Scientist: The target is the toluene ABC transporter substrate-binding protein: MKKFIVCLILNFLSLSAYSTANDNNAGVDSYVNQLIKNGLEVFNDQNLTQDGKIAKSKMLILANLDLDWMAKFTLGVYRRTLTPEQIKQFTEVYGNYVSTVYADLVKNYHGQQPKVEQVRILDKGEFMVEMLIGTAKVNYLVRQKDASDNSSFKVSDVITEGVSMISSQQSEFMNILSNSGFDTLIDELVKKS

The starting nanobody, numbered sequentially along its chain, is: QVQLQESGGGLVQAGGSLRLSCAASGRTISDYDVGWYRQAPGKEREFVATISLEGDTYYADSVKGRFTISRDNAKNTVYLQMNSLKPEDTAVYYCAATDGEGGGRFAFHDVYKKYWGQGTQVTVSS

Colleague: All the structures and binding effects we discuss come from prediction rather than measurement.

Scientist: Would D99F, in the binder's CDR3, tighten or loosen the grip on the target?

Colleague: Loosen it, according to the prediction. Binder Asp99 rests against target Val77 and Met174, and its backbone hydrogen-bonds to Gln170. With phenylalanine there is no reliable pose, so I can only suggest that the ring is too bulky. The starting sequence remains our working design.

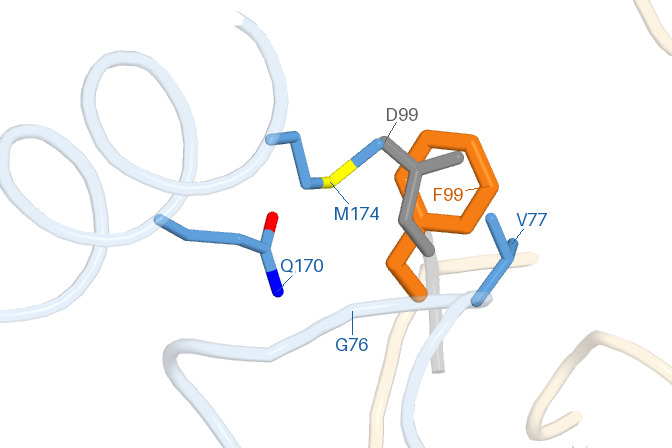
D99F beside target Val77, Gln170 and Met174, with the old side chain gray, the new one orange and target residues blue. Throughout, dashed lines are the polar contacts of just the one model drawn; the text follows the consensus of the predictions, so the two can differ.

Scientist: Does the D99L/Y112R/K114H variant bind less or more avidly than the working design?

Colleague: Less avidly, as modelled. Binder Tyr112 ordinarily lies against target Phe73, Leu141 and Ile166 and hydrogen-bonds to Asp157, while binder Lys114 bonds to target Gln170 and Ser171. Arginine may suit tyrosine's largely hydrophobic site poorly, but the variant's placement is uncertain and no mutation is isolated.

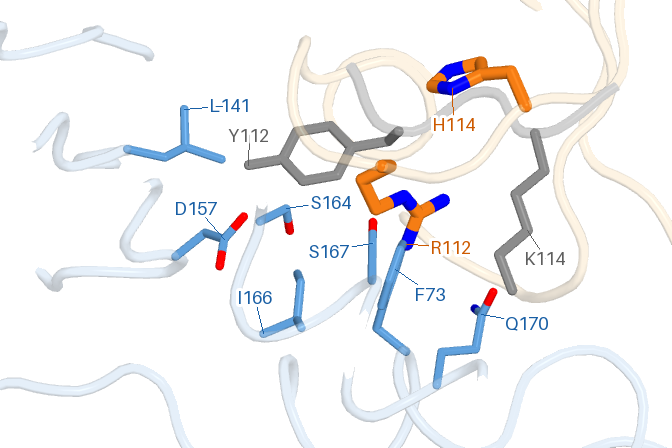
Y112R and K114H laid onto the earlier pose, near target Phe73, Asp157 and Gln170.

Scientist: What is the net effect of L53V, in CDR2?

Colleague: No net effect is predicted. Valine touches target Arg80 just as leucine does, so a slightly shorter aliphatic side chain seems tolerated. The working design keeps Leu53.

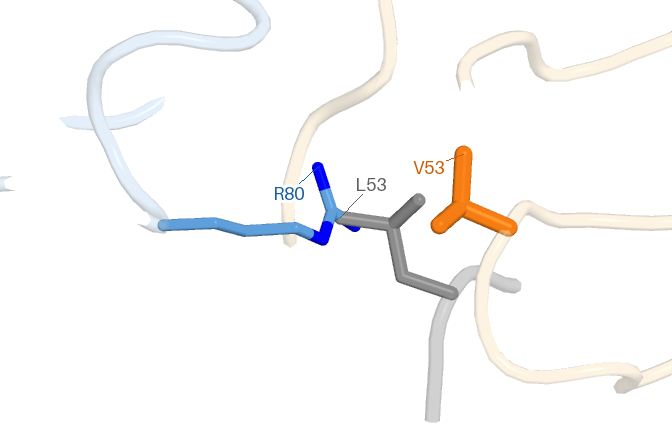
L53V beside target Arg80.

Scientist: How would R105F/F108T/V111L change the interaction?

Colleague: It likely wouldn't, by the computation. Replacing residues that only graze the target, Phe105 meets target Leu122, Met128 and Leu141, and binder Leu111 meets target Ile159 and Ser164. Binder position 108 has no lasting contact either way. However, binder His109 loses target Leu122 and Met128, so gains and losses may cancel. These mutations are left out.

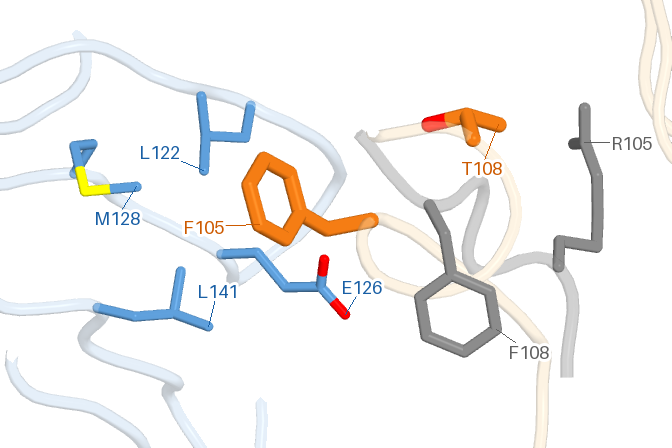
R105F and F108T, with the old binder laid onto the new pose and target Leu122, Glu126, Met128 and Leu141 drawn.

Scientist: Should E101Q/G102Y/H109W/V111H go into affinity maturation?

Colleague: No; it is predicted to undermine binding. It removes the charge behind binder Glu101's salt bridge to target Arg79 and enlarges three other CDR3 residues. The variant cannot be placed with confidence, leaving the cause open.

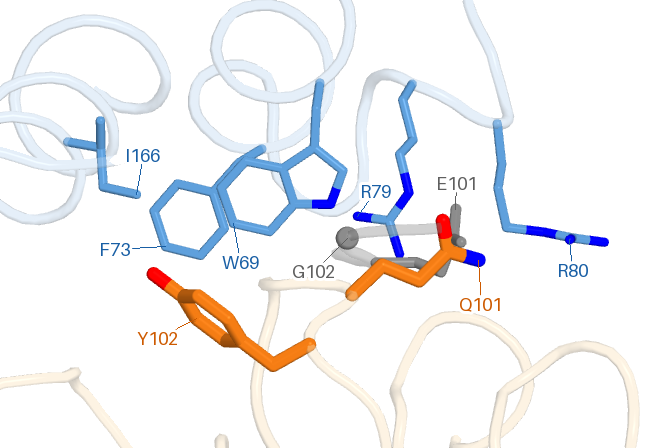
E101Q and G102Y near target Trp69, Phe73 and Arg79.

Scientist: Would D99Y/F106I/K114T tighten or loosen the grip?

Colleague: Loosen it, in the model. The binder gives up the Phe106 ring that sits against target Trp69, Leu141 and Arg143, along with the hydrogen-bonding Lys114. No dependable structure emerges, though a bulky residue at binder position 99 again accompanies a loss.

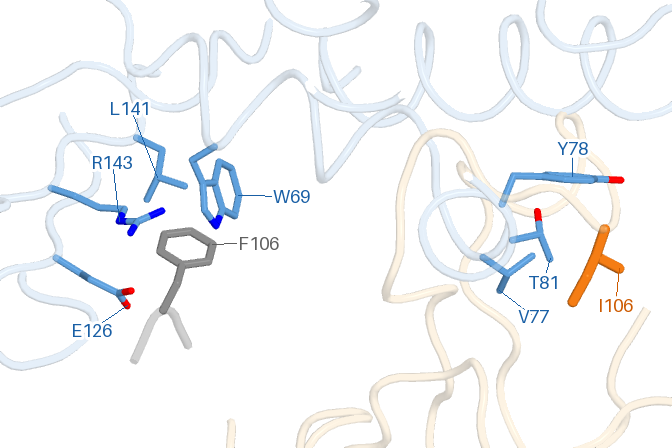
F106I laid onto the earlier pose, near target Trp69, Leu141 and Arg143.

Scientist: Does D99N/E101G/F106L bind less or more avidly?

Colleague: Far more avidly, by prediction, and it becomes the working design. Binder Gly101 replaces the salt bridge to target Arg79 with a backbone hydrogen bond, while binder Asp33 takes over the charge pairing. Binder Gly103 gains a backbone bond to target Trp69. The new Leu106 keeps phenylalanine's partners, though binder Asn99 makes only glancing contact and Lys114 loses its hydrogen bonds. Glycine may let the loop settle better, but the mutations cannot be credited separately.

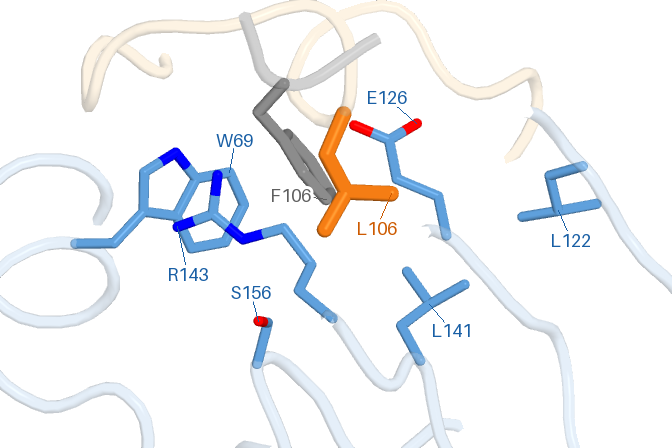
F106L among target Trp69, Glu126, Leu141 and Arg143.

Scientist: What is the net effect of L53D/G102I/G103V/Y112F?

Colleague: A large predicted loss in binding. Binder Asp53 pairs with target Arg79 and Arg80, but the pose shifts and binder Asp33 and Glu54 lose their bridges to Arg79. Both replaced glycines lose their backbone bonds to target Trp69, and binder Phe112 lacks the hydroxyl to bond with target Asp157. Those losses probably outweigh the new pairings.

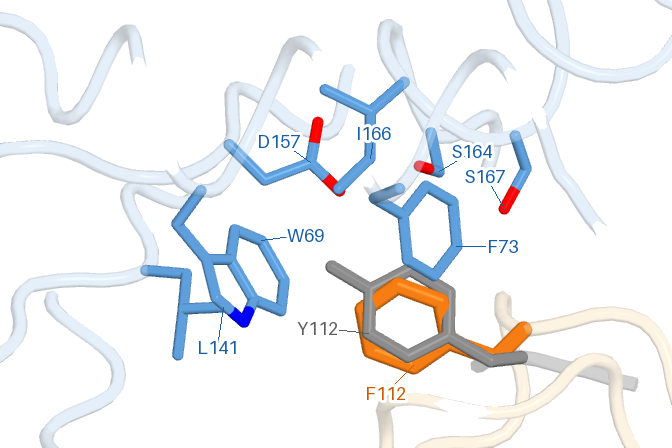
Y112F near target Phe73, Leu141, Asp157 and Ile166.

Scientist: How would G102L/L106F/H109I change the interaction?

Colleague: It is expected to weaken it. Binder Phe106 and Ile109 keep their predecessors' contacts and add target Ser156 and Leu141, respectively. Yet binder Leu102 merely brushes target Trp69, and binder positions 102 and 103 lose their backbone bonds to it, perhaps with too little packing in return.

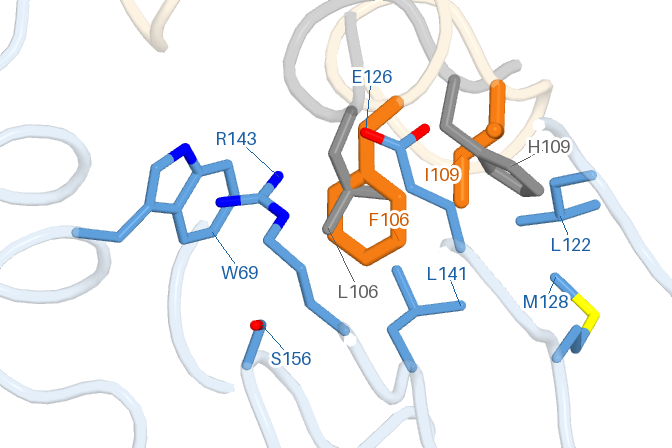
L106F and H109I near target Trp69, Leu122, Met128 and Leu141.

Scientist: Should D31K/G102L/L106F/K114P go into affinity maturation?

Colleague: Yes; it is predicted to boost binding, and becomes the working design. The pose shifts, and binder Leu102 now nestles against target Trp69, Lys72, Phe73 and Arg79, while binder Phe106 adds target Phe73 and Ile166. That packing may repay the lost backbone bonds to Trp69 and binder Asp33's lost salt bridge. Neither Lys31, in CDR1, nor Pro114 holds a steady contact. G102L and L106F also appear in the previous variant, so their value seems to depend on the accompanying mutations.

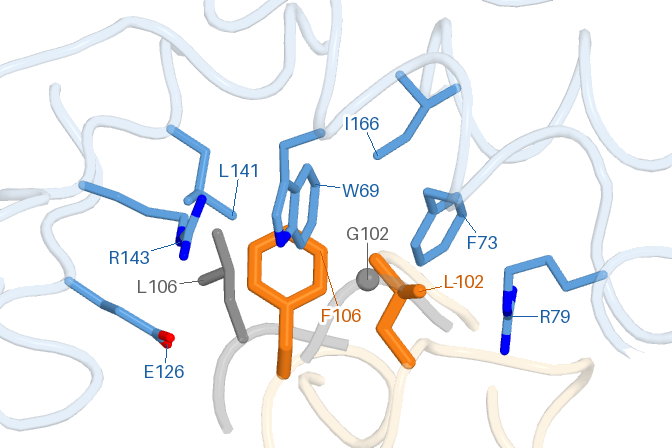
L106F and G102L near target Trp69, Phe73, Arg79 and Ile166.

Scientist: Would G100V/G101E/L102G tighten or loosen the grip?

Colleague: Loosen it greatly, as computed. Binder Val100 reaches target Phe73 and binder Glu101 reaches target Val77, but glycine at 102 retains none of leucine's packing. Binder Leu53 also comes away from target Arg80. Losing the leucine and restricting two flexible glycine positions could both contribute.

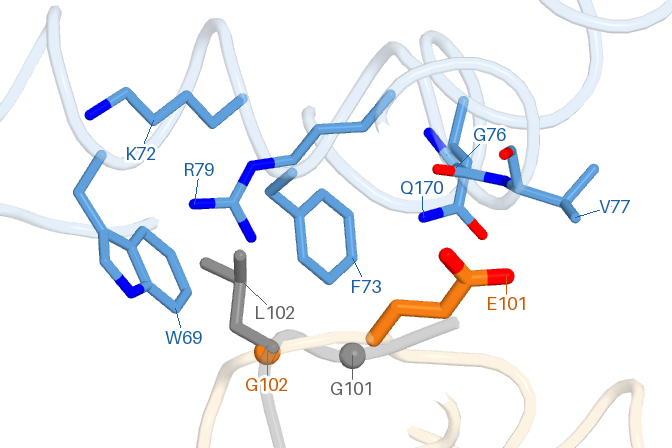
L102G and G101E near target Trp69, Lys72, Phe73, Val77 and Arg79.

Scientist: Does H109Y bind less or more avidly than the working design?

Colleague: More avidly, in the prediction, so it is carried forward. Binder His109 leans only on target Leu122. Tyrosine keeps that contact, extends to target Leu141 and Glu126, and hydrogen-bonds to the glutamate. A longer aromatic side chain with a polar tip seems well matched to this mix of hydrophobic and acidic surface.

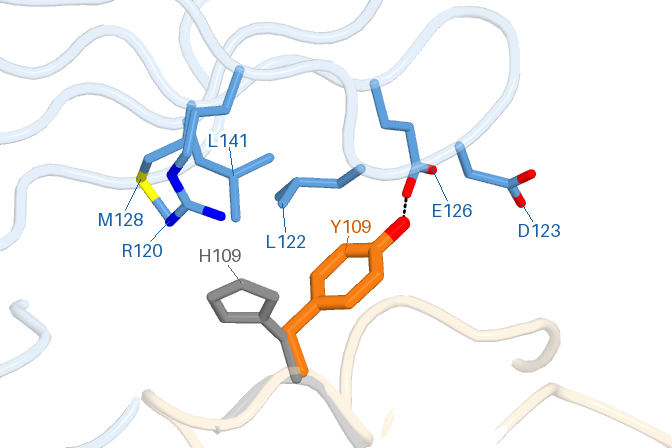
H109Y beside target Leu122, Glu126 and Leu141.

Scientist: What is the net effect of K31D/L53W/R105G/Y109I?

Colleague: A large net loss in modelled binding. Binder Asp31 gains a salt bridge to target Arg80, but removing binder Arg105 sacrifices one to target Asp123, and binder Ile109 keeps none of tyrosine's contacts. In the shifted pose, binder Trp53 lies against target Arg79, which loses its contacts with binder Gly101 and Leu102. Several of these changes could be responsible.

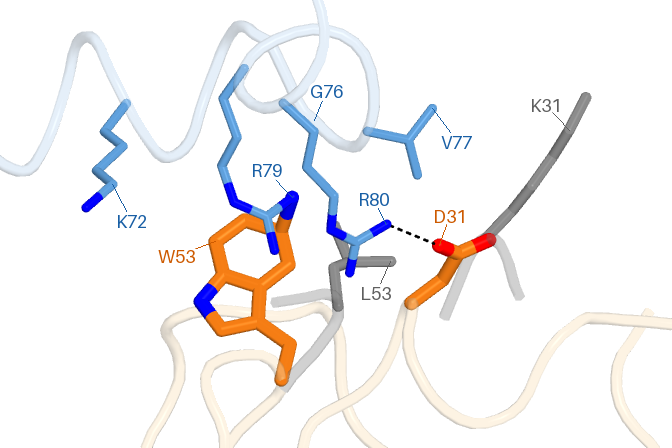
L53W and K31D near target Val77, Arg79 and Arg80.

Scientist: How would L102R change the interaction?

Colleague: It likely wouldn't, going by the model. Arginine's long side chain covers the same target residues, Trp69, Lys72, Phe73 and Arg79, and adds a hydrogen bond to the Trp69 backbone. Its positive charge sits close to target Arg79, though, which may offset the gain. The working design keeps Leu102.

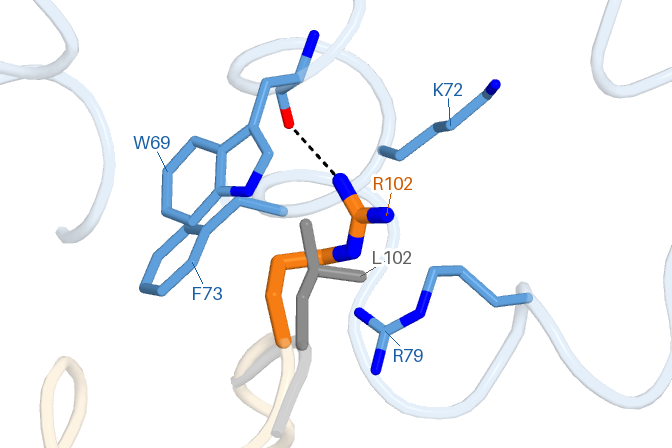
L102R among target Trp69, Lys72, Phe73 and Arg79.

Scientist: Should L53W/R105F/Y109S go into affinity maturation?

Colleague: No; it is expected to undermine binding severely. Phenylalanine cannot reproduce binder Arg105's salt bridge to target Asp123, and serine is probably too short to replace binder Tyr109. Without a trustworthy pose, neither those effects nor tryptophan's can be traced.

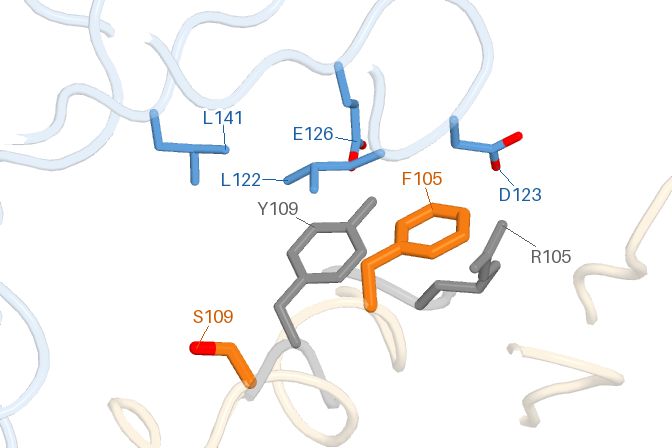
R105F and Y109S near target Leu122, Asp123, Glu126 and Leu141.

Scientist: Would L53W/E54D/F106Y/Y109S tighten or loosen the grip?

Colleague: Loosen it sharply, by prediction. Binder Trp53 rests on target Arg80, and binder Asp54 bridges to that arginine instead of Arg79. Binder Tyr106 hydrogen-bonds to target Arg143 but leaves Phe73, Leu141 and Ile166, while binder Ser109 finds no stable partner. The new polar contacts seem a poor exchange for so much hydrophobic packing.

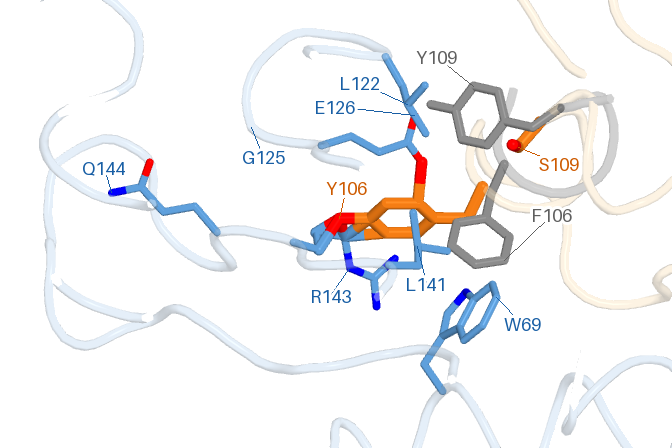
F106Y and Y109S near target Trp69, Glu126, Leu141 and Arg143.

Scientist: Does E54Y bind less or more avidly?

Colleague: Less avidly, as computed. Binder Glu54, in CDR2, forms a salt bridge with target Arg79. Tyrosine lies against target Arg79 and Arg80 and hydrogen-bonds to the latter's backbone, but it is uncharged. This basic patch appears to favor the carboxylate over extra contact surface.

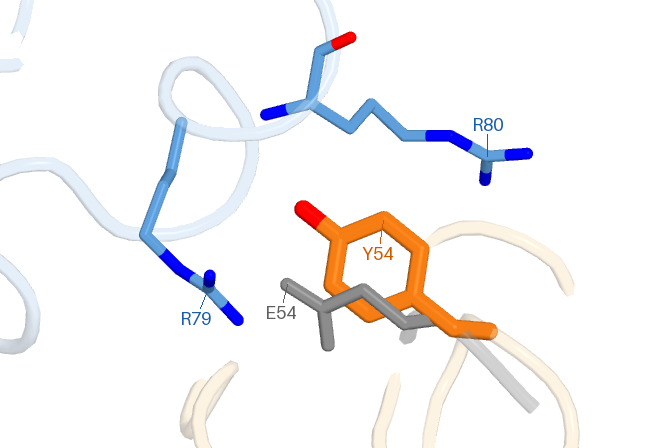
E54Y beside target Arg79 and Arg80.

Scientist: What is the net effect of L53W alone?

Colleague: A large predicted loss in binding. Tryptophan still touches target Val77 and Arg80, but leucine's backbone hydrogen bond to Arg80 disappears, as does binder Gly101's to target Arg79. The bulky ring may disturb how both loops sit. It could also explain much of the loss in the earlier variants containing L53W, so their other mutations are harder to judge.

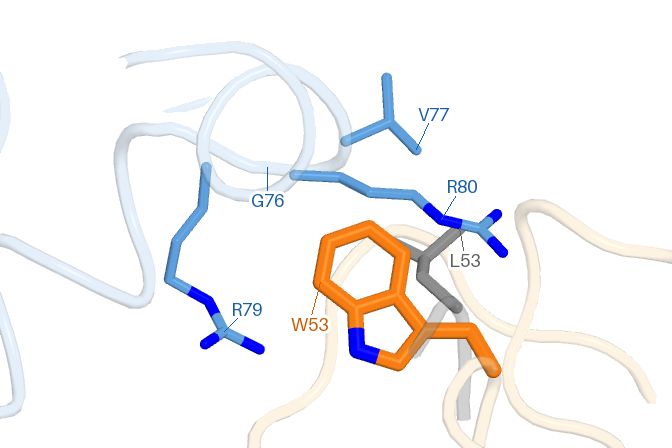
L53W near target Gly76, Val77, Arg79 and Arg80.

Scientist: Which design is best overall?

Colleague: The working design carrying D31K/D99N/E101G/G102L/H109Y/K114P, with position 106 back to phenylalanine. It is predicted to bind far better than the start, and its interface is modelled with confidence.

Its sequence is: QVQLQESGGGLVQAGGSLRLSCAASGRTISKYDVGWYRQAPGKEREFVATISLEGDTYYADSVKGRFTISRDNAKNTVYLQMNSLKPEDTAVYYCAATNGGLGGRFAFYDVYKPYWGQGTQVTVSS

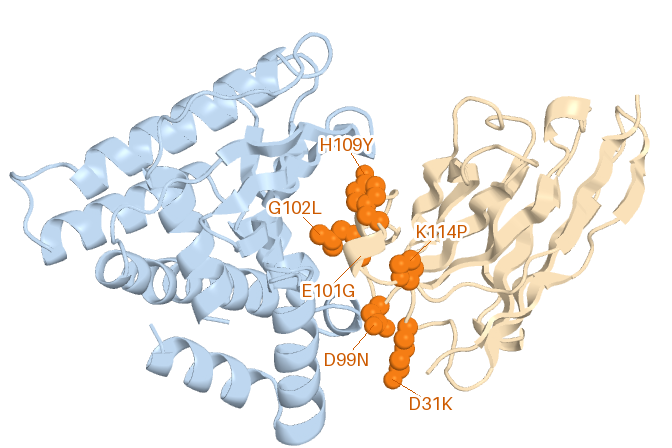
The whole final complex, with the target pale blue, the binder pale orange and side chains that differ from the start as orange spheres.

Scientist: What does this target want from a binder?

Colleague: The predictions favor a CDR3 that covers the hydrophobic surface with aromatic rings and satisfies the neighboring acids. Binder Phe106 sits against target Trp69, Phe73, Leu141 and Ile166. Binder Tyr109 and Tyr112 share target Leu141 and hydrogen-bond to Glu126 and Asp157, respectively, with Tyr109 supported by a single mutation. In this pose, binder position 102 suits a side chain long enough to pack, either leucine or arginine, and binder Arg105 pairs with target Asp123.

Around target Arg79 and Arg80, the predictions favor glutamate at binder position 54, a modest aliphatic residue at 53, and glycines at 100 and 101 that bond through their backbones. The clearest things to avoid in the binder are tryptophan at 53, trading the charge at 54 for a ring, and bulky hydrophobic residues at 99. Losing the ring at 109 or the tyrosine at 112 also looks unfavorable, though that evidence comes only from combined mutations.